# Nanobody mutations at the interface with NfuA

The target is the Fe/S biogenesis protein NfuA from Ignavibacteriota.

Target sequence: MAQITNEIQKALNNIRPFLQADNGDIELVDITEDGIVKVRLLGDCETCPLSVMTLRAGVERAIMKEVPSVKRVEAINL

Starting nanobody, numbered sequentially along the chain: DVQLQESGGGLVQAGGSLRLSCAASGSSSDLIGMGWWRQAPGKEREFVARIFGDGSDRLADSVKGRFTISIDSAENTLALQMNRLKPEDTAVYYCFALDYGAYWGQGTQVTVSS

Predicted structure:
């Protein structure tokens, strides 16, 4: 778990600058034993909710590419 | 994997213009967004502009009104039009793309002489 957590944090750090460009951020909330990563998207973007949803999809893809043991990424509501 | 190739940097006098380009190859049709960050010597990398695949853009307050960001979705080519350049715009400009991963270009130097 500690090693997986470190790898996920590194993946988040790689994409965090793009989130912060829209006054956003992301935090790791939980990693389940069955490979589900739970994250919380923070802050707002300049654009409508659709742009926020598009950014969430990109975050999910980036995490799963960098950490193949992750089966899916779920965003926890604000 | 996505490969990013920046071009268009160089030396220009204050008040001048430059146009940066960034060609993305190997990207999918599902490109989430692209943007420009810059880093001056001894400073943190800072946001300049970004644009999503749907065309929505955002520019940093320090460049708003002087810079314009655009993307040719068919070519996956990002552009930054920089007008009324100031010496404080001097930096290495990095292209960024978010696709199935996060990708950075190697950077292109922009130098604005007083």
């Amino acid at each position: 778990m500690a090693q997986i957590t470190n790898e996920i944090q590194k993946a988040l750090n790689n994409i965090r600058p793009f989130l912060q460009a829209d006054n956003g951020d992301i935090e790791l909330v939980d990693i389940t034993e069955d490979g589900i990563v739970k994250v919380r998207l923070l802050g707002d973007c300049e654009t409508c909710p659709l742009s926020v949803m598009t950014l969430r999809a990109g975050v999910e893809r980036a995490i799963m590419k960098e950490v193949p043991s992750v089966k899916r990424v779920e965003a926890i509501n604000l | 994997d996505v490969q990013l190739q920046e071009s268009g940097g160089g030396l220009v006098q204050a008040g001048g213009s430059l146009r940066l380009s960034c060609a993305a190859s190997g990207s999918s049709s599902d490109l989430i967004g692209m943007g420009w960050w810059r880093q001056a010597p001894g400073k943190e990398r800072e946001f300049v502009a970004r644009i999503f695949g749907d065309g929505s853009d955002r520019l940093a307050d320090s460049v708003k009104g002087r810079f314009t960001i655009s993307i040719d979705s068919a070519e996956n080519t990002l552009a930054l039009q920089m007008n009324r350049l100031k010496p404080e715009d001097t930096a290495v400009y990095y292209c960024f793309a978010l696709d199935y991963g996060a990708y950075w270009g190697q950077g292109t130097q922009v130098t604005v002489s007083s």

All structures and binding outcomes here are computed predictions, and none has been measured.

## The binder's CDR3 loop

Trial 1 puts leucine in place of Asp99 in the binder's CDR3, and the predicted grip on the target tightens greatly. The starting nanobody has no reliably modelled position on NfuA, whereas this variant settles into one. Leu99 itself makes no consistent contact, so the benefit may be indirect, perhaps through loop shape or the removal of a charge. The variant becomes the working design.

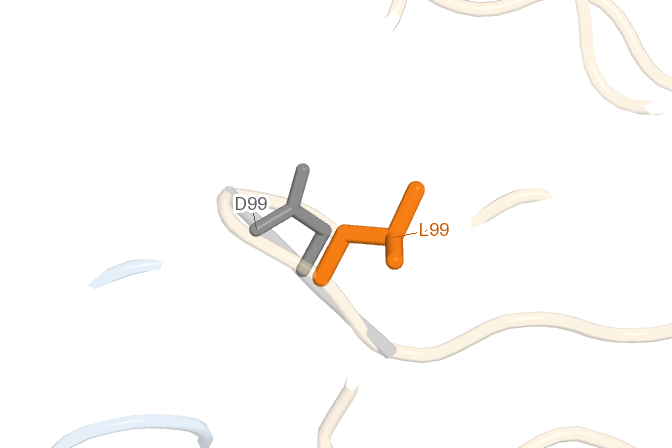
Leucine in place of Asp99, with no target residue close enough to draw; close-ups show old side chains in gray, new ones in orange and target residues in blue. Each close-up shows one of several predicted models, with close polar atoms joined by dashes; the text goes by what most predictions agree on, which may be fewer bonds.

In trial 2, grafting isoleucine in place of Leu98 onto the working design sharply loosens its predicted grip. Leu98 rests against the target's Phe18, but with isoleucine the complex no longer takes a dependable shape. Both side chains are equally large and nonpolar, which suggests that branching next to the backbone fits poorly here. Leu98 stays.

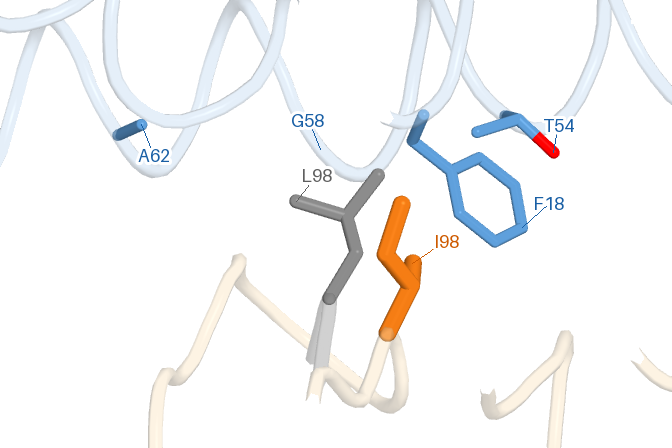
Isoleucine in place of Leu98, with target residues Phe18, Thr54, Gly58 and Ala62.

Trial 3 tests glycine in place of Ala102, which likely loses to the working design on binding. The backbone of Ala102 hydrogen-bonds to the target's Asn14, while glycine only grazes Asn14 and Ile15. The binder's Tyr103 and Trp104 also lose contacts, although others form elsewhere. Glycine's flexibility may unsettle this end of the loop, and alanine is retained.

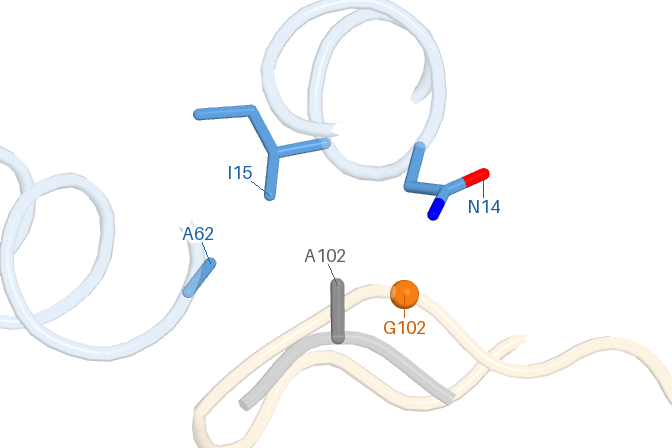
Glycine in place of Ala102, with target residues Asn14, Ile15 and Ala62.

## Polar contacts of CDR2 and CDR3

In trial 4, histidine in place of Arg50 leaves the binder's predicted hold much looser than that of the working design. Arg50, in CDR2, forms a salt bridge with the target's Asp22, and the histidine variant cannot be placed with confidence. Histidine is shorter and mostly uncharged, so it probably cannot sustain that pairing. The mutation is dropped.

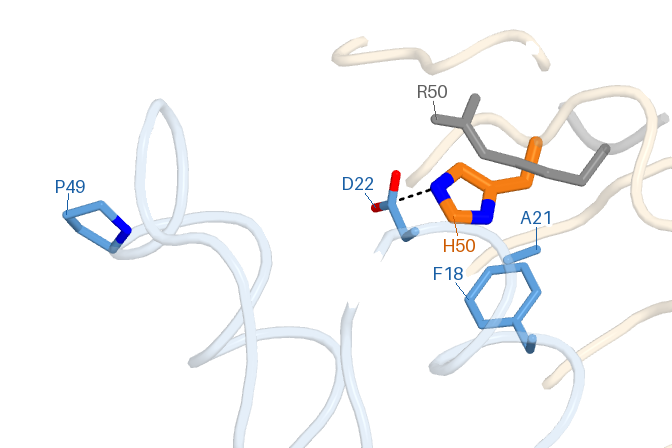
Histidine in place of Arg50, with target residues Phe18, Ala21, Asp22 and Pro49.

Trial 5 introduces aspartate in place of Tyr100, and the modelled grip tightens. The tyrosine lies against the target's Arg61 and hydrogen-bonds to it, whereas aspartate meets the target's Lys65 and forms a salt bridge. A negative charge appears to suit this basic patch better than an aromatic ring does. Asp100 joins Leu99 in the working design.

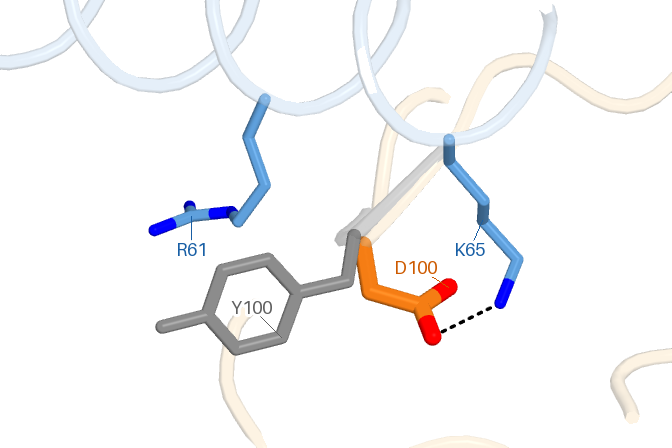
Aspartate in place of Tyr100, with target residues Arg61 and Lys65.

In trial 6, adding threonine in place of Arg58 to the working design greatly weakens its expected grip. The binder's Arg58 hydrogen-bonds to the backbone of the target's Ala21, but threonine only skims Ala21 and Asp22, presumably because it is too short. The binder's Ala102 and Trp104 also lose their hydrogen bonds to the target's Asn14. Arg58 remains.

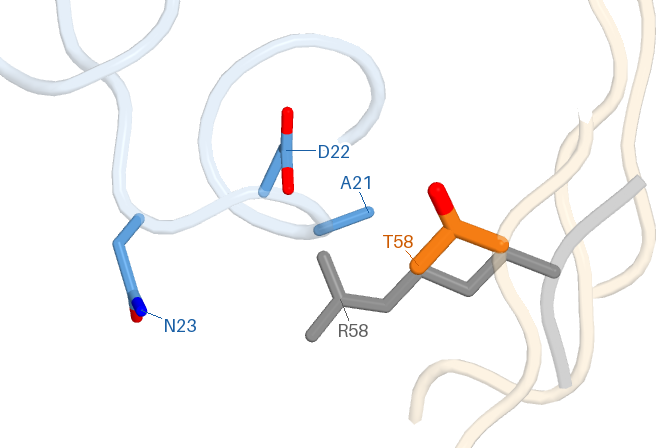
Threonine in place of Arg58, with target residues Ala21, Asp22 and Asn23.

## CDR3 and the flank of CDR2

Trial 7 combines phenylalanine in place of Leu98 with glycine in place of Ala102, and the pair likely ties with the working design on binding. The ring extends contact from the target's Phe18 to Ile15 and Gly58, while glycine again gives up the hydrogen bond to the target's Asn14. Given trial 3, a gain at position 98 may offset a loss at 102. Neither mutation is adopted here.

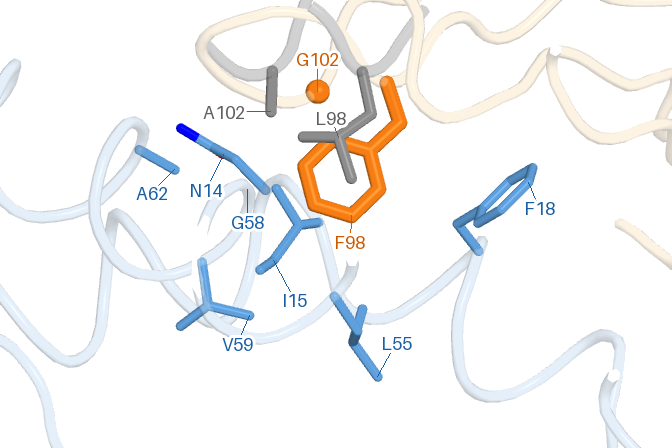
Phenylalanine in place of Leu98 and glycine in place of Ala102, with target residues including Asn14, Ile15, Phe18 and Gly58.

In trial 8, tyrosine in place of Arg58 and arginine in place of Leu99 leave the predicted hold far looser. No trustworthy binding arrangement emerges. Tyrosine removes the arginine that bonds to the target's Ala21, and Arg99 brings a positive charge near the target's Arg61, which Leu99 only brushes. Either could be responsible, and both are discarded.

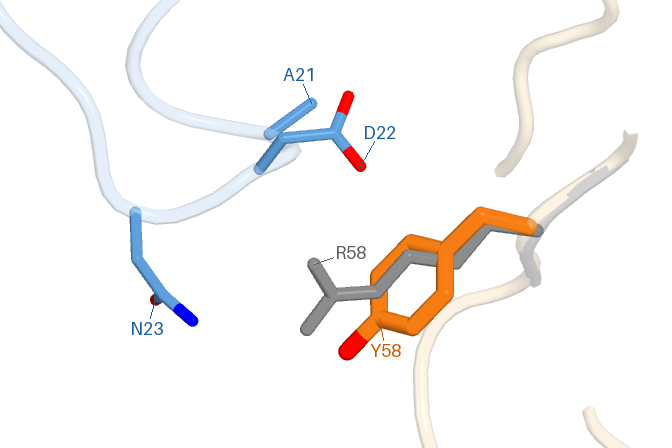
Tyrosine in place of Arg58, laid onto the earlier design's pose, with target residues Ala21, Asp22 and Asn23.

Trial 9 tries valine in place of Leu99, and the computed grip loosens. Leucine's marginal contact with the target's Arg61 gives way to no consistent contact, a change too small to explain the result. Valine is also uncharged, so leucine's length or backbone preference may matter as well as its neutrality. Leu99 stays.

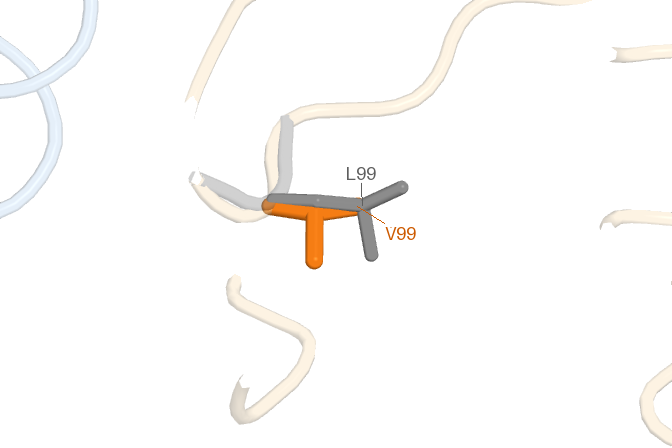
Valine in place of Leu99, with no target residue close enough to draw.

In trial 10, grafting lysine in place of Ser56 and phenylalanine in place of Gly101 onto the working design loosens its predicted grip severely. Ser56 sits against the target's Pro49, and Gly101 lies just within reach of the target's Ala62 and Lys65. With both enlarged, the binder finds no clear position. Crowding at either site is plausible, and neither mutation is kept.

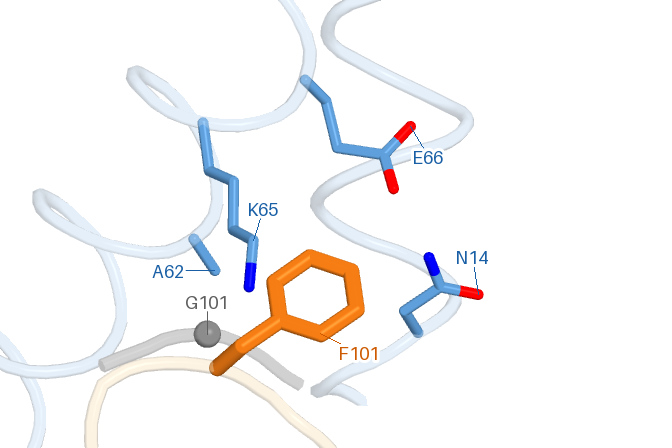
Phenylalanine in place of Gly101, with target residues Asn14, Ala62, Lys65 and Glu66.

Trial 11 pairs glutamine in place of Arg58 with isoleucine in place of Asp100, and the variant likely loses on binding by a wide margin. Its placement on the target becomes uncertain. The mutations remove two charged side chains, one bonded to the backbone of the target's Ala21 and the other paired with its Lys65. Their effects cannot be separated, and the working design stands.

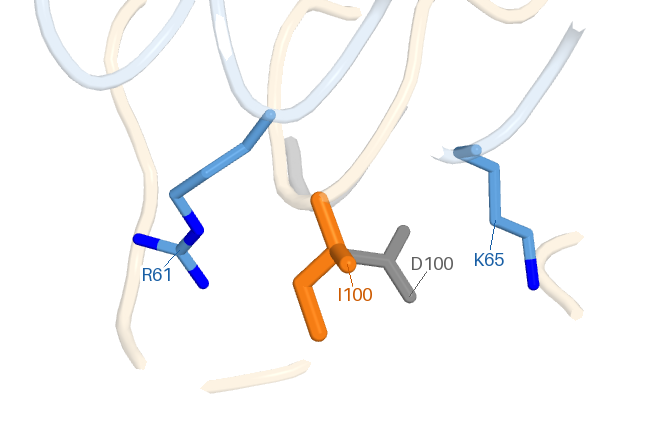
Isoleucine in place of Asp100, with target residues Arg61 and Lys65.

## The loops around the target's Phe18

In trial 12, serine in place of Gly33 and valine in place of Ser56 leave the modelled hold much looser. Ser33, in CDR1, makes fuller contact with the target's Phe18 than glycine does, but Val56 fails to keep serine's contact with the target's Pro49. This exchange does not clearly explain so large a loss or show which mutation causes it. Both are set aside.

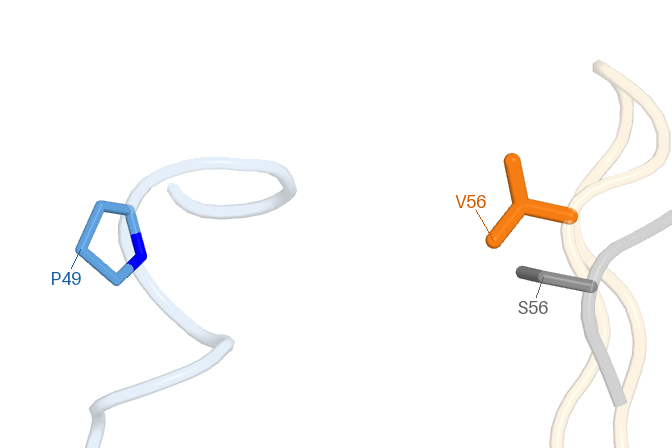
Valine in place of Ser56, with target residue Pro49.

Trial 13 puts arginine in place of Phe52, and the predicted grip loosens greatly. The CDR2 ring lies against the target's Phe18, Cys48, Pro49 and Leu50. Arginine instead forms a salt bridge with the target's Asp22 and a hydrogen bond to its Ser51, while the binder's Ser56 and Asp100 lose packing contacts. In this design, the polar bonds apparently do not repay the lost packing. The mutation is not taken up here.

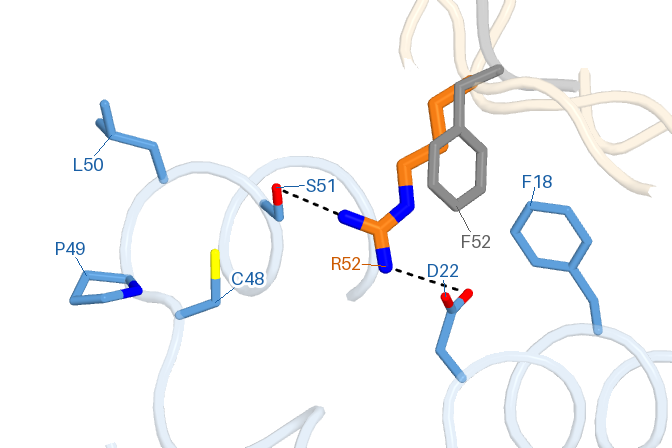
Arginine in place of Phe52, with target residues Phe18, Asp22, Cys48, Pro49, Leu50 and Ser51.

Trial 14 grafts glycine in place of Ala102 onto the working design, which now carries Asp100, and its expected grip loosens. The backbone hydrogen bond to the target's Asn14 again disappears. Some framework packing is gained, but the binder's Phe52 and Ser56 part from the target's Pro49. The result agrees with trial 3, and Ala102 remains.

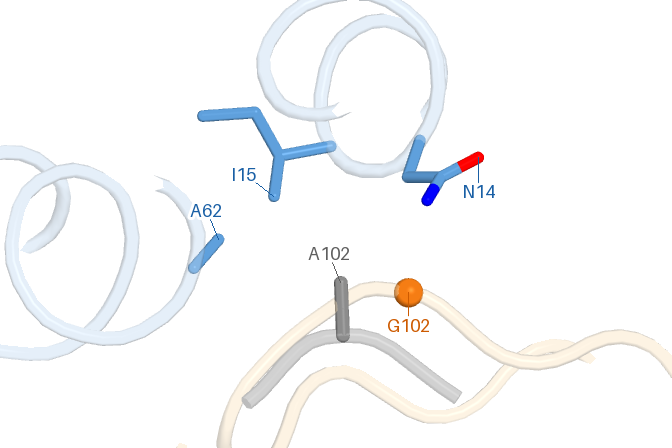
Glycine in place of Ala102, with target residues Asn14, Ile15 and Ala62.

Trial 15 combines valine in place of Ile32 with phenylalanine in place of Leu98, and the pair likely beats the working design on binding. Position 32 shifts its contact from the target's Gly58 to Phe18, while Phe98 spreads across the target's Ile15, Phe18, Gly58 and Val59. The backbones of the binder's Asp30 and Leu99 gain hydrogen bonds to the target's Arg61, though those to Asn14 are lost. The smaller valine may make room for the ring, but neither mutation is tested alone. Both are carried forward.

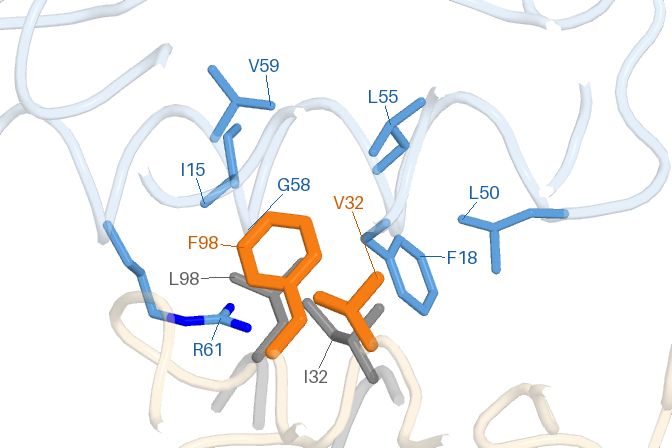
Valine in place of Ile32 and phenylalanine in place of Leu98, with target residues including Ile15, Phe18, Gly58 and Val59.

## Contacts near the target's Asp22 and Gly58

In trial 16, lysine in place of Arg58 leaves the predicted hold about as it was. In this working design, arginine both bonds to the backbone of the target's Ala21 and forms a salt bridge with its Asp22. Lysine keeps only the backbone bond. Together with the threonine result, this suggests that reaching Ala21 matters more than the salt bridge. Arg58 is retained.

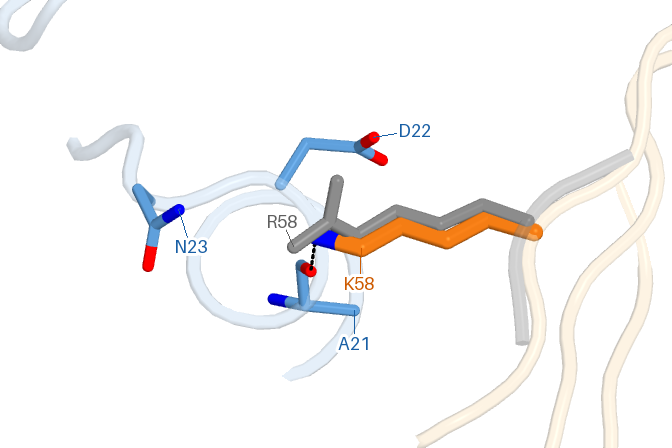
Lysine in place of Arg58, with target residues Ala21, Asp22 and Asn23.

Trial 17 introduces glutamate in place of Asp30 and arginine in place of Phe52, and the computed grip tightens. Glu30 preserves the backbone hydrogen bond to the target's Arg61. Arg52 trades contact with the target's Phe18, Pro49 and Leu50 for a salt bridge to Asp22 and a hydrogen bond to Ser51, which the binder's Asp54 now also bonds to. Because the same arginine fares poorly in trial 13, its value seems to depend on context. Val32 and Phe98 may now supply enough nonpolar contact, or Glu30 may contribute. Both mutations enter the working design.

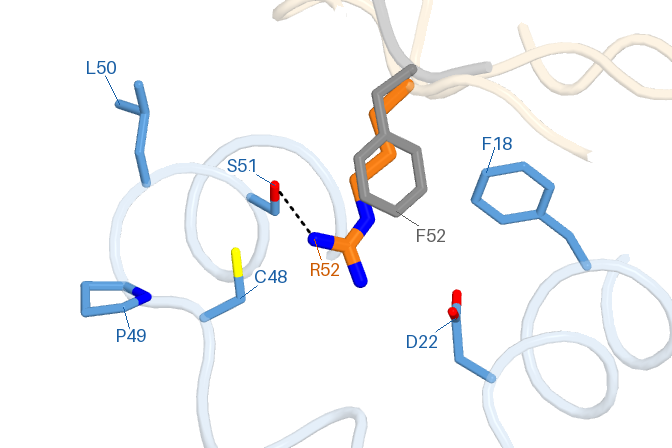
Arginine in place of Phe52, with target residues Phe18, Asp22, Cys48, Pro49, Leu50 and Ser51.

In trial 18, grafting histidine in place of Phe98 onto the working design drastically loosens its predicted grip. Phe98 nestles among the target's Ile15, Phe18, Leu55, Gly58 and Val59, and the histidine variant has no dependable placement. A smaller, polar ring is probably a poor match for these nonpolar surroundings. Phe98 stays.

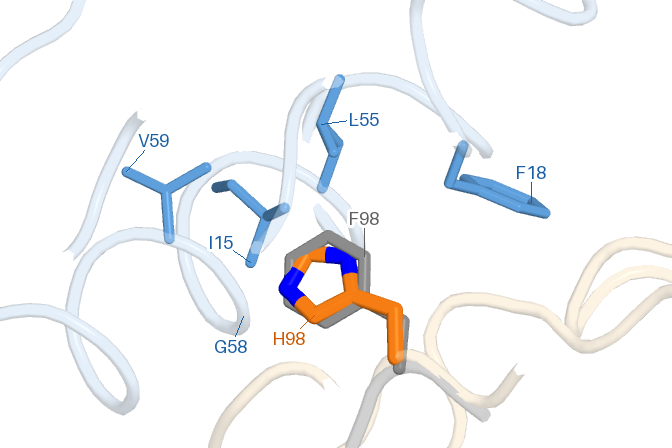
Histidine in place of Phe98, with target residues Ile15, Phe18, Leu55, Gly58 and Val59.

## What the predictions favor against NfuA

The best design comes from trial 17 and carries Glu30, Val32, Arg52, Phe98, Leu99 and Asp100. Its interface is modelled with confidence, and its predicted binding is far better than that of the starting nanobody.

Final sequence: DVQLQESGGGLVQAGGSLRLSCAASGSSSELVGMGWWRQAPGKEREFVARIRGDGSDRLADSVKGRFTISIDSAENTLALQMNRLKPEDTAVYYCFAFLDGAYWGQGTQVTVSS

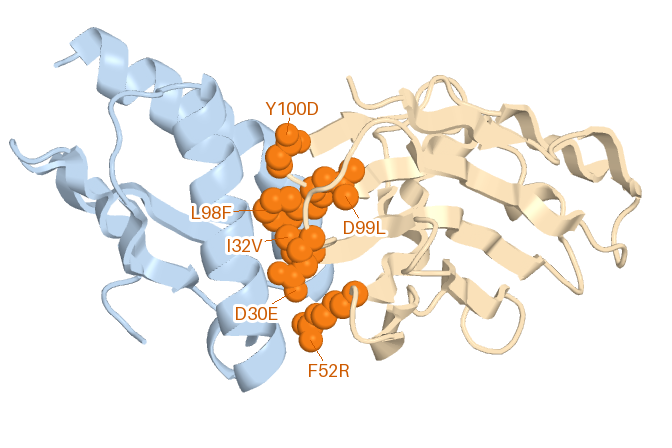
The final complex, with the target in pale blue, the binder in pale orange and side chains that differ from the start as orange spheres.

The predictions favor a nonpolar core around the target's Phe18. The binder's Phe98 covers the patch running from Ile15 and Phe18 to Leu55, Gly58 and Val59, supported by its Val32, Trp37 and Phe96. Position 98 accepts phenylalanine or leucine, whereas isoleucine and histidine are to be avoided.

On one side of this core, the target's Ala21 and Asp22 call for long, positively charged side chains: arginine at binder position 50, and arginine or lysine at 58. Histidine at 50 and threonine at 58 fare badly. Arginine at 52 is favored only in the company of Glu30, Val32 and Phe98.

On the other side, the target's Arg61 and Lys65 suit aspartate at binder position 100, with backbone hydrogen bonds to Arg61 from positions 30 and 99. The predictions prefer leucine at 99 to aspartate or valine, and alanine at 102 to glycine. The binder's Gly33, Ser56 and Gly101 are best left small, although the evidence for this comes only from paired mutations.